Engineer: Which surface of the target does this nanobody cover? The target is a YkuD domain-containing protein from Bradyrhizobium.

Target sequence: MRVTLGSTLFALAASGFLYMIPQEAPDPRIRQSFRLWQGHAYVVVVKYPIGKLKSARLYENGKALGPPNSDPQDISLKGSGLYKLYRQSDETTPILMFSTSDNTDPNTNGRKYRLE

Starting nanobody: EVQLVESGGGVVQPGGSLRLSCAASGFTYNNDVDHWVRQAPGKGPEWVSSIFGSDGIKLYADSVKGRFTISRDNSKNTLYLQMNSLRPEDTALYYCARTVPYGTSGGGPSSFKIYSSQGTLVTVSS

Modelled complex:
């Protein structure tokens, strides 16, 4: 046993300060039903920190979709994985507008969608 | 079948306000999405705003966010667009539209039907 008590306690104390960050991370998987907006574009309310919206990335079965911040008309008309995150006017939860990679219905294509 | 009839257009000075209405006839279900769309002279259609019938979630184009407010009165089956702080570039034919999703074959893109009104002219001019 070569690890000193001081080194072990210091590491645990440092880890304790890191645990002051919120313990429960948002579930990155989107589990709600997706609602058709128009064309290829679907909408869902997501639980995601508002301060991190610009850095958020959408994944379909682990593969990145995008580009992010796409125009809603392009998401609707072109689709193909384009997406945008919105703040609602009430500022309680953000809204994801997106298309699947191949313009299928995300409710029935059997794929998992994650916002990380 | 759904029919949409809009009203409330007119001429207004910059900085002014107008409220557009869109009366729907026919049944309305929770899955409908209502839209305001505008078309300026010589330009293609531009989406303005949407509201979801199921929970009232609202979306706005960046060009109108903070100035326009969409709302819907389900008891009157009527969609509204309150337009404030109007600018000359808001001059357009405004029409309402409704996307009605319906189930069809599985696995493919969702089926839907779009109904639209004929439009009401809004002119923002000094």

Analyst: It covers the target strands bearing Arg35, Leu36, Trp37, Val43 and Ile95, a helix at Pro72, and a loop carrying Asp105 and Thr108. Numbering is sequential along each chain, with no antibody scheme. All structures and outcomes here are computed predictions, not laboratory measurements. Each round changes the best binder so far, the template.

Engineer: After changing aspartate 55 to tyrosine and isoleucine 57 to methionine, does binding go down?

Analyst: Yes, predicted binding drops sharply. Both sit in the binder's second recognition loop, CDR2, where Asp55 forms a salt bridge with target Arg35 and Ile57 rests against target Val45. The variant cannot be placed reliably. Losing the negative charge beside that arginine is a plausible cause, though methionine may contribute.

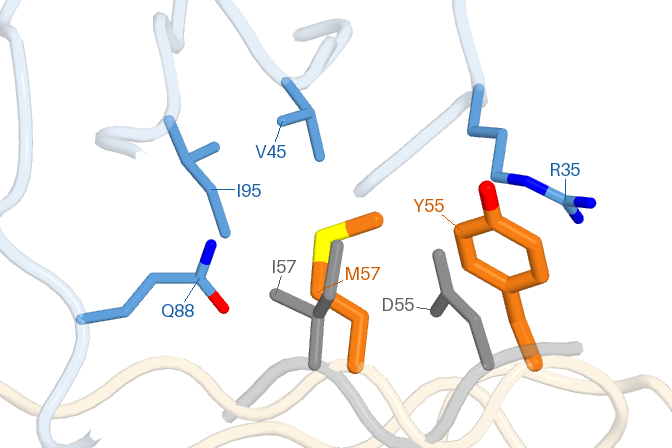
Aspartate 55 to tyrosine and isoleucine 57 to methionine, with old side chains gray, new ones orange, and target Arg35, Val45, Gln88 and Ile95 blue. The close-ups each come from a single predicted structure, whose polar contacts are dashed; the text follows the consensus of the predictions, so the two can differ.

Engineer: Would leucine 59 to glutamate with serine 110 to arginine tighten or loosen the grip?

Analyst: Loosen it, in the prediction. Binder Leu59, just past CDR2, lies against target Trp37, Tyr86 and Ile95, while Ser110, in the long CDR3 loop, hydrogen-bonds to target Tyr42. The variant docks differently, with Glu59 making a salt bridge to target Lys47 and Arg110 grazing target Gln88. The new charge pair apparently cannot replace the original contacts.

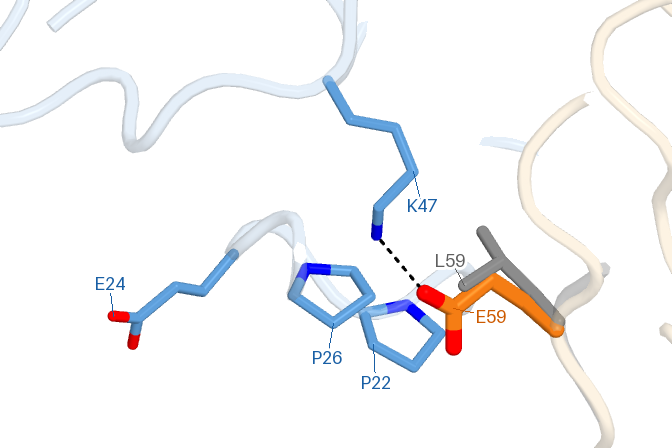
Leucine 59 to glutamate, with the old binder laid onto the new pose, near target Pro22, Glu24, Pro26 and Lys47.

Engineer: Take valine 33 to tyrosine, phenylalanine 52 to glutamate, leucine 59 to glutamate and threonine 99 to phenylalanine. Is it true that this binds more poorly than the template?

Analyst: Yes, it is predicted to bind far more poorly. All four original residues meet target Trp37, Thr99 only lightly, and Phe52 also reaches target Arg35 and Val43. No dependable pose remains. Two carboxylates facing a largely hydrophobic patch, plus two added rings, probably disrupt the fit around the tryptophan.

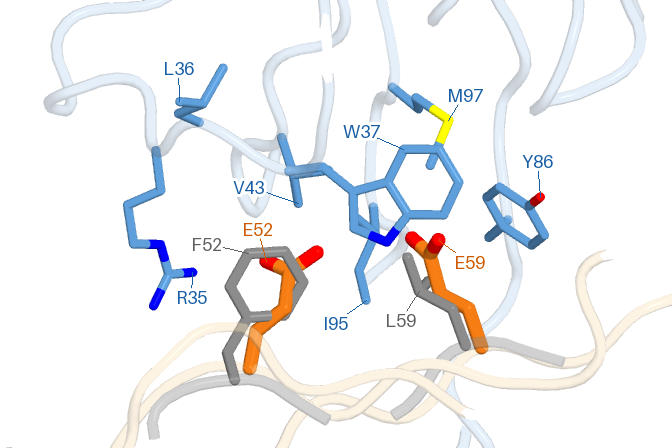
Leucine 59 to glutamate and phenylalanine 52 to glutamate, laid onto the earlier pose, near target Arg35, Trp37, Val43, Tyr86 and Ile95.

Engineer: If the template acquires serine 54 to glycine and tyrosine 102 to arginine, which way does binding move?

Analyst: Probably nowhere; the prediction stays about flat. Binder Ser54 gives up its hydrogen bond to target Arg35, but the backbone of neighbouring Gly53 gains one, which may compensate. Position 102 in CDR3 has no lasting contact as either residue. The starting design remains the template.

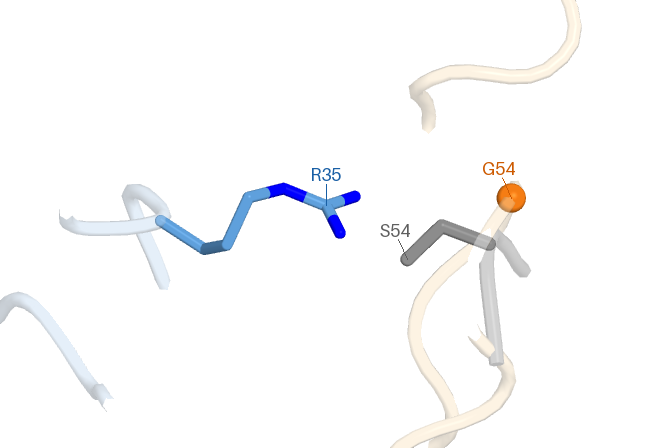
Serine 54 to glycine beside target Arg35.

Engineer: What is the binding outcome of phenylalanine 52 to leucine with isoleucine 57 to leucine?

Analyst: A large predicted reduction. Binder Phe52 spans target Arg35, Trp37 and Val43, and Ile57 meets target Val45, but the variant finds no convincing position. Both replacements stay hydrophobic, so shape seems to matter. A branched leucine may be a poor substitute for a flat ring against arginine and tryptophan.

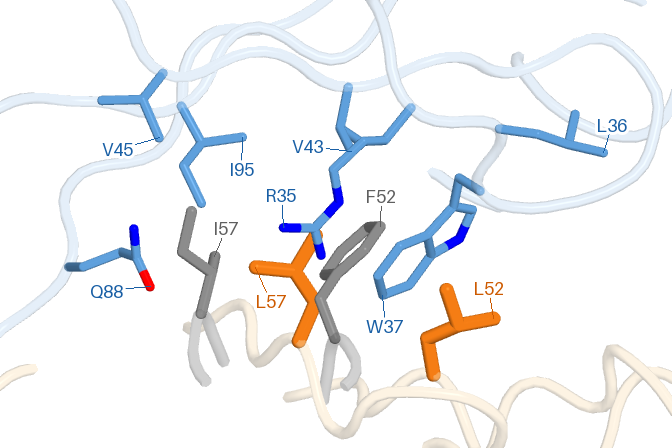
Phenylalanine 52 to leucine and isoleucine 57 to leucine near target Arg35, Trp37, Val43 and Val45.

Engineer: Is glycine 106 to proline with phenylalanine 112 to tyrosine harmful or helpful to the complex?

Analyst: Helpful, as modelled, and both CDR3 changes enter the template. Tyr112 keeps the old ring's contacts with target Leu36 and Gly39. Pro106 brushes target Thr108, where glycine makes no regular contact, and binder Gly107 gains a backbone-to-backbone hydrogen bond with that threonine. Proline may steady the loop, though the two changes cannot be separated.

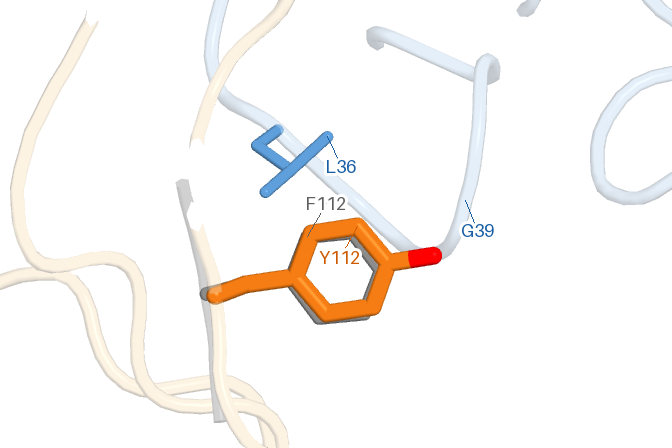
Phenylalanine 112 to tyrosine beside target Leu36 and Gly39.

Engineer: After serine 50 to phenylalanine, phenylalanine 52 to glutamate, serine 110 to tryptophan and isoleucine 114 to threonine, does binding fall?

Analyst: Yes, computed binding falls steeply. In the template, Ser50 hydrogen-bonds to target Trp37, Phe52 leans on the same residue, Ser110 bonds to target Tyr42 and Asp105, and Ile114 skims target Gln38. The variant has no trustworthy pose. Large rings replacing small serines could crowd the interface, while glutamate removes an aromatic contact.

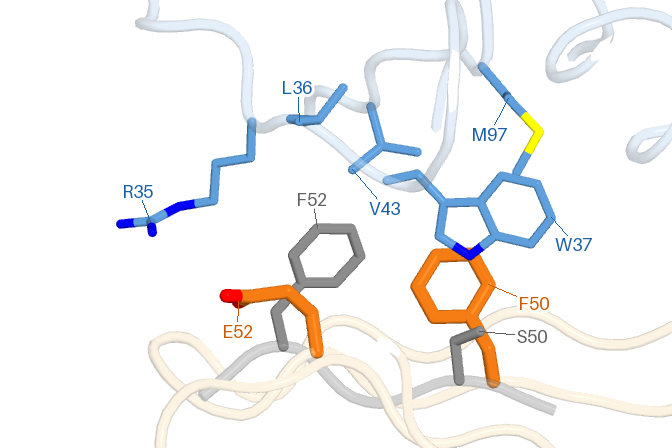
Serine 50 to phenylalanine and phenylalanine 52 to glutamate near target Arg35, Trp37, Val43 and Met97.

Engineer: Would leucine 59 to isoleucine, proline 106 to alanine, glycine 107 to asparagine and serine 110 to glycine tighten or loosen the hold?

Analyst: They are expected to loosen it. Ile59 meets target Trp37 as well as Ile95, Ala106 settles against target Thr108, and Tyr112 gains a bond to the backbone of target Gly39. However, Asn107 loses the hydrogen bonds to target Thr108, Gly110 loses those to target Tyr42 and Asp105, and binder Gly108 loses its backbone bond to that aspartate. These CDR3 losses seem to outweigh the gains.

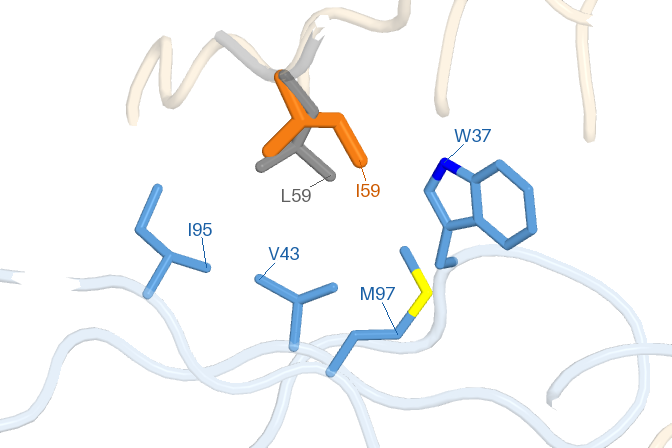
Leucine 59 to isoleucine near target Trp37, Val43, Ile95 and Met97.

Engineer: Suppose a colleague expects weaker binding from phenylalanine 52 to methionine, lysine 58 to arginine, leucine 59 to isoleucine and glycine 107 to alanine. Do the predictions agree?

Analyst: Yes, predicted binding is much weaker. Binder Lys58 only grazes target Gln88 and Leu59 contacts target Ile95, while Phe52 covers target Trp37 and Gly107 bonds to target Thr108. The variant's placement is too uncertain to assign contacts. These changes look conservative, but losing a ring and glycine's backbone freedom could both matter.

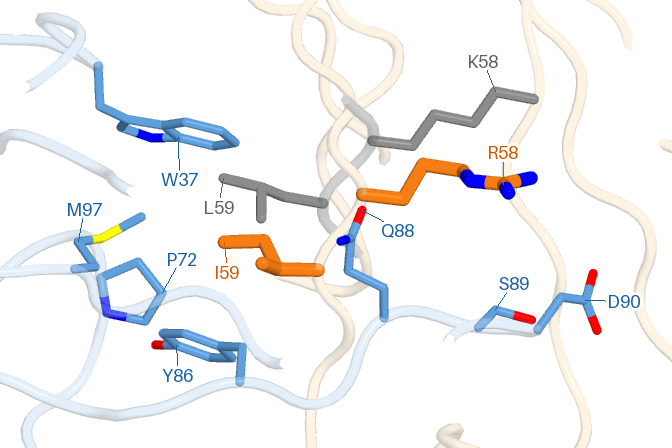
Lysine 58 to arginine and leucine 59 to isoleucine near target Trp37, Tyr86, Gln88 and Met97.

Engineer: If the template takes glycine 103 to lysine, threonine 104 to serine, serine 105 to leucine and serine 110 to proline, where does binding go?

Analyst: Upward, the prediction says, and all four are carried forward. Two faint CDR3 contacts become hydrogen bonds: Ser104 with target Asp105, and Leu105, through backbone, with target Thr108. Pro110 trades serine's hydrogen bonds for nonpolar contact with target Leu36 and Tyr42. Position 103 makes no persistent contact either way. The loop appears better seated, but no single change can take the credit.

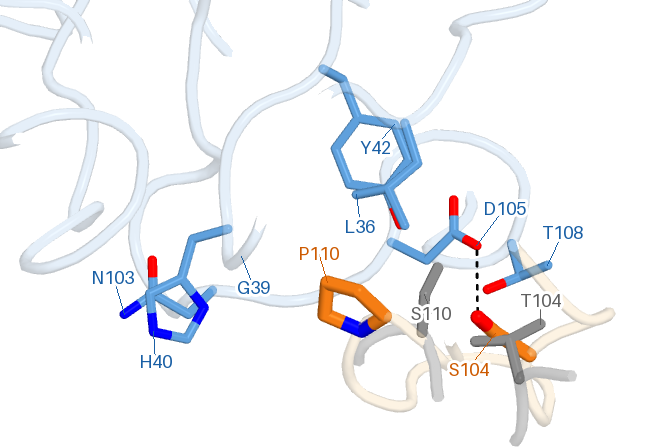
Threonine 104 to serine and serine 110 to proline near target Leu36, Tyr42, Asp105 and Thr108.

Engineer: What comes of serine 54 to tyrosine, proline 101 to leucine, proline 110 to leucine and tyrosine 112 to asparagine?

Analyst: A large reduction in modelled binding. Tyr54 loses the bond to target Arg35, Leu110 leaves target Leu36 and Tyr42, and binder Ser104 lets go of target Asp105. Binder Leu59 also shifts from target Trp37 to Ile95. Leu101 and Asn112 still meet target Leu36, but removing two prolines and a ring may leave CDR3 less well shaped.

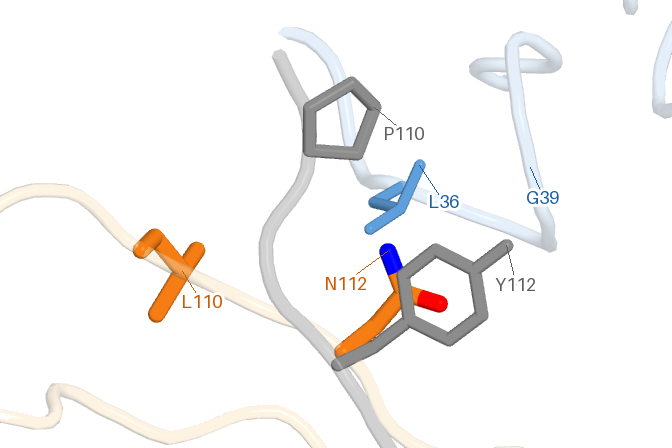
Proline 110 to leucine and tyrosine 112 to asparagine, with the old binder laid onto the new pose, near target Leu36 and Gly39.

Engineer: Are glycine 53 to isoleucine, isoleucine 57 to leucine, lysine 58 to threonine and tyrosine 102 to arginine harmful or helpful together?

Analyst: Helpful, by prediction, and all join the template. Leu57 keeps its predecessor's contact with target Ile95 and adds target Gln88, and Thr58 now lightly touches both. Positions 53 and 102 still lack stable contacts, and Pro110 loses target Leu36, so the contacts explain little of the gain. Since Leu57 is tolerated here, its earlier failure alongside phenylalanine 52 to leucine probably reflects the missing ring.

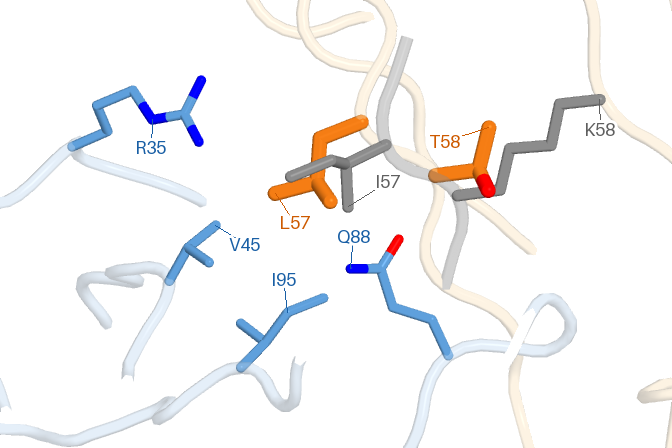
Isoleucine 57 to leucine and lysine 58 to threonine near target Arg35, Val45, Gln88 and Ile95.

Engineer: After phenylalanine 52 to lysine, serine 54 to phenylalanine, leucine 57 to isoleucine and tyrosine 112 to isoleucine, does binding decline?

Analyst: Yes, predicted binding declines heavily, and no clear pose emerges. The round alters the binder's contact with target Gln88 and Ile95, and removes its rings on target Trp37 and Leu36 and its serine bonded to target Arg35. Lys52 would also put a positive charge beside that arginine, possibly repelling it.

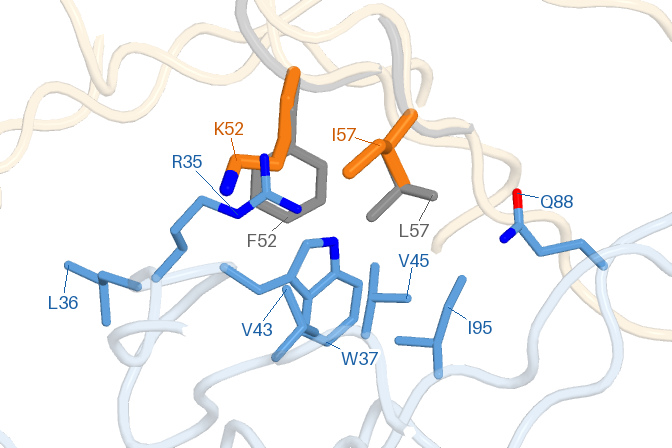
Phenylalanine 52 to lysine and leucine 57 to isoleucine, laid onto the earlier pose, near target Arg35, Trp37, Gln88 and Ile95.

Engineer: Would serine 50 to arginine, leucine 59 to arginine, serine 104 to glycine and proline 109 to leucine tighten or loosen the grip?

Analyst: Loosen it greatly, as computed. Binder Ser50 and Leu59 both contact target Trp37, Ser104 bonds to target Asp105, and Pro109 skims that same target loop. The variant cannot be docked with confidence. Two long, charged arginines around the tryptophan are the likeliest trouble.

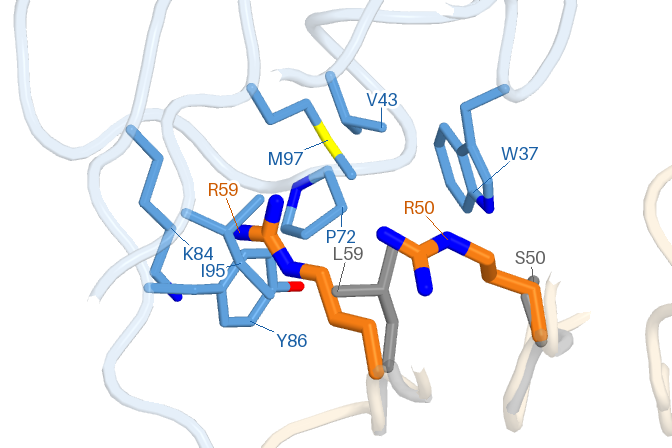
Serine 50 to arginine and leucine 59 to arginine, laid onto the earlier pose, near target Trp37, Lys84, Tyr86 and Ile95.

Engineer: Is it true that histidine 35 to tyrosine, leucine 59 to phenylalanine, proline 106 to glutamine and glycine 107 to threonine weaken binding?

Analyst: Yes, by a wide predicted margin. Binder Tyr35, at the end of CDR1, adds a bond to the backbone of target Trp37, and Phe59 swaps target Tyr86 for Val43 and Met97. But Gln106 and Thr107 lose target Thr108, framework Trp47 loses target Gln73, and binder Lys65 approaches the like-charged target Arg87 while bonding to its backbone. The local gains seem to come at the expense of the wider fit.

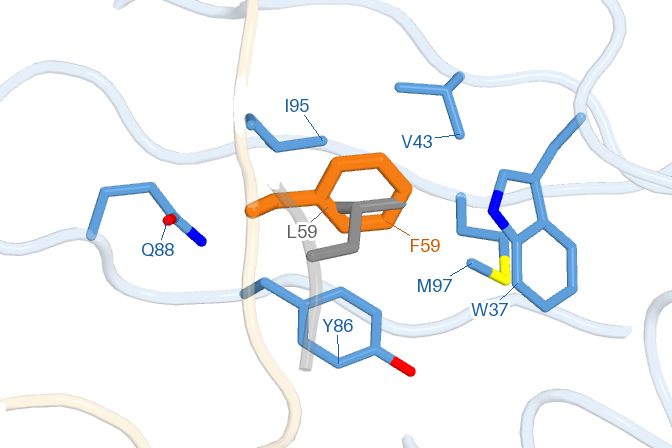
Leucine 59 to phenylalanine near target Trp37, Val43, Tyr86, Ile95 and Met97.

Engineer: Which design is best overall?

Analyst: The template from round twelve, which also carries the changes of rounds six and ten. It is predicted to bind far better than the start, with a confidently modelled interface.

Final sequence: EVQLVESGGGVVQPGGSLRLSCAASGFTYNNDVDHWVRQAPGKGPEWVSSIFISDGLTLYADSVKGRFTISRDNSKNTLYLQMNSLRPEDTALYYCARTVPRKSLPGGPPSYKIYSSQGTLVTVSS

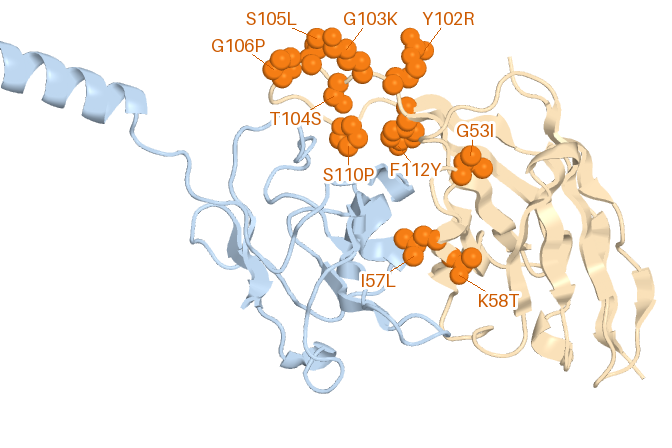
The final complex, with the target pale blue, the binder pale orange, and side chains that differ from the start as orange spheres.

Engineer: What does this target want from a binder?

Analyst: The predictions favor surrounding target Trp37 with binder His35, Trp47, a small hydrogen-bonding Ser50, an aromatic Phe52 and an aliphatic Leu59, with Leu57 nearby on target Ile95. Around that core, binder Ser54 and Asp55 engage target Arg35, and binder Asp62 pairs with target Lys84.

In CDR3, they favor hydrogen bonds from Ser104, Leu105, Gly107 and Gly108 to target Asp105 and Thr108, mostly through backbone. They also favor prolines at binder positions 106 and 110, and a ring at 112 against target Leu36 and Gly39.

They argue against replacing binder Phe52, Leu59 or Gly107, putting bulk at position 50, or adding charge around target Trp37. Every round combines changes, so each of these preferences remains an inference.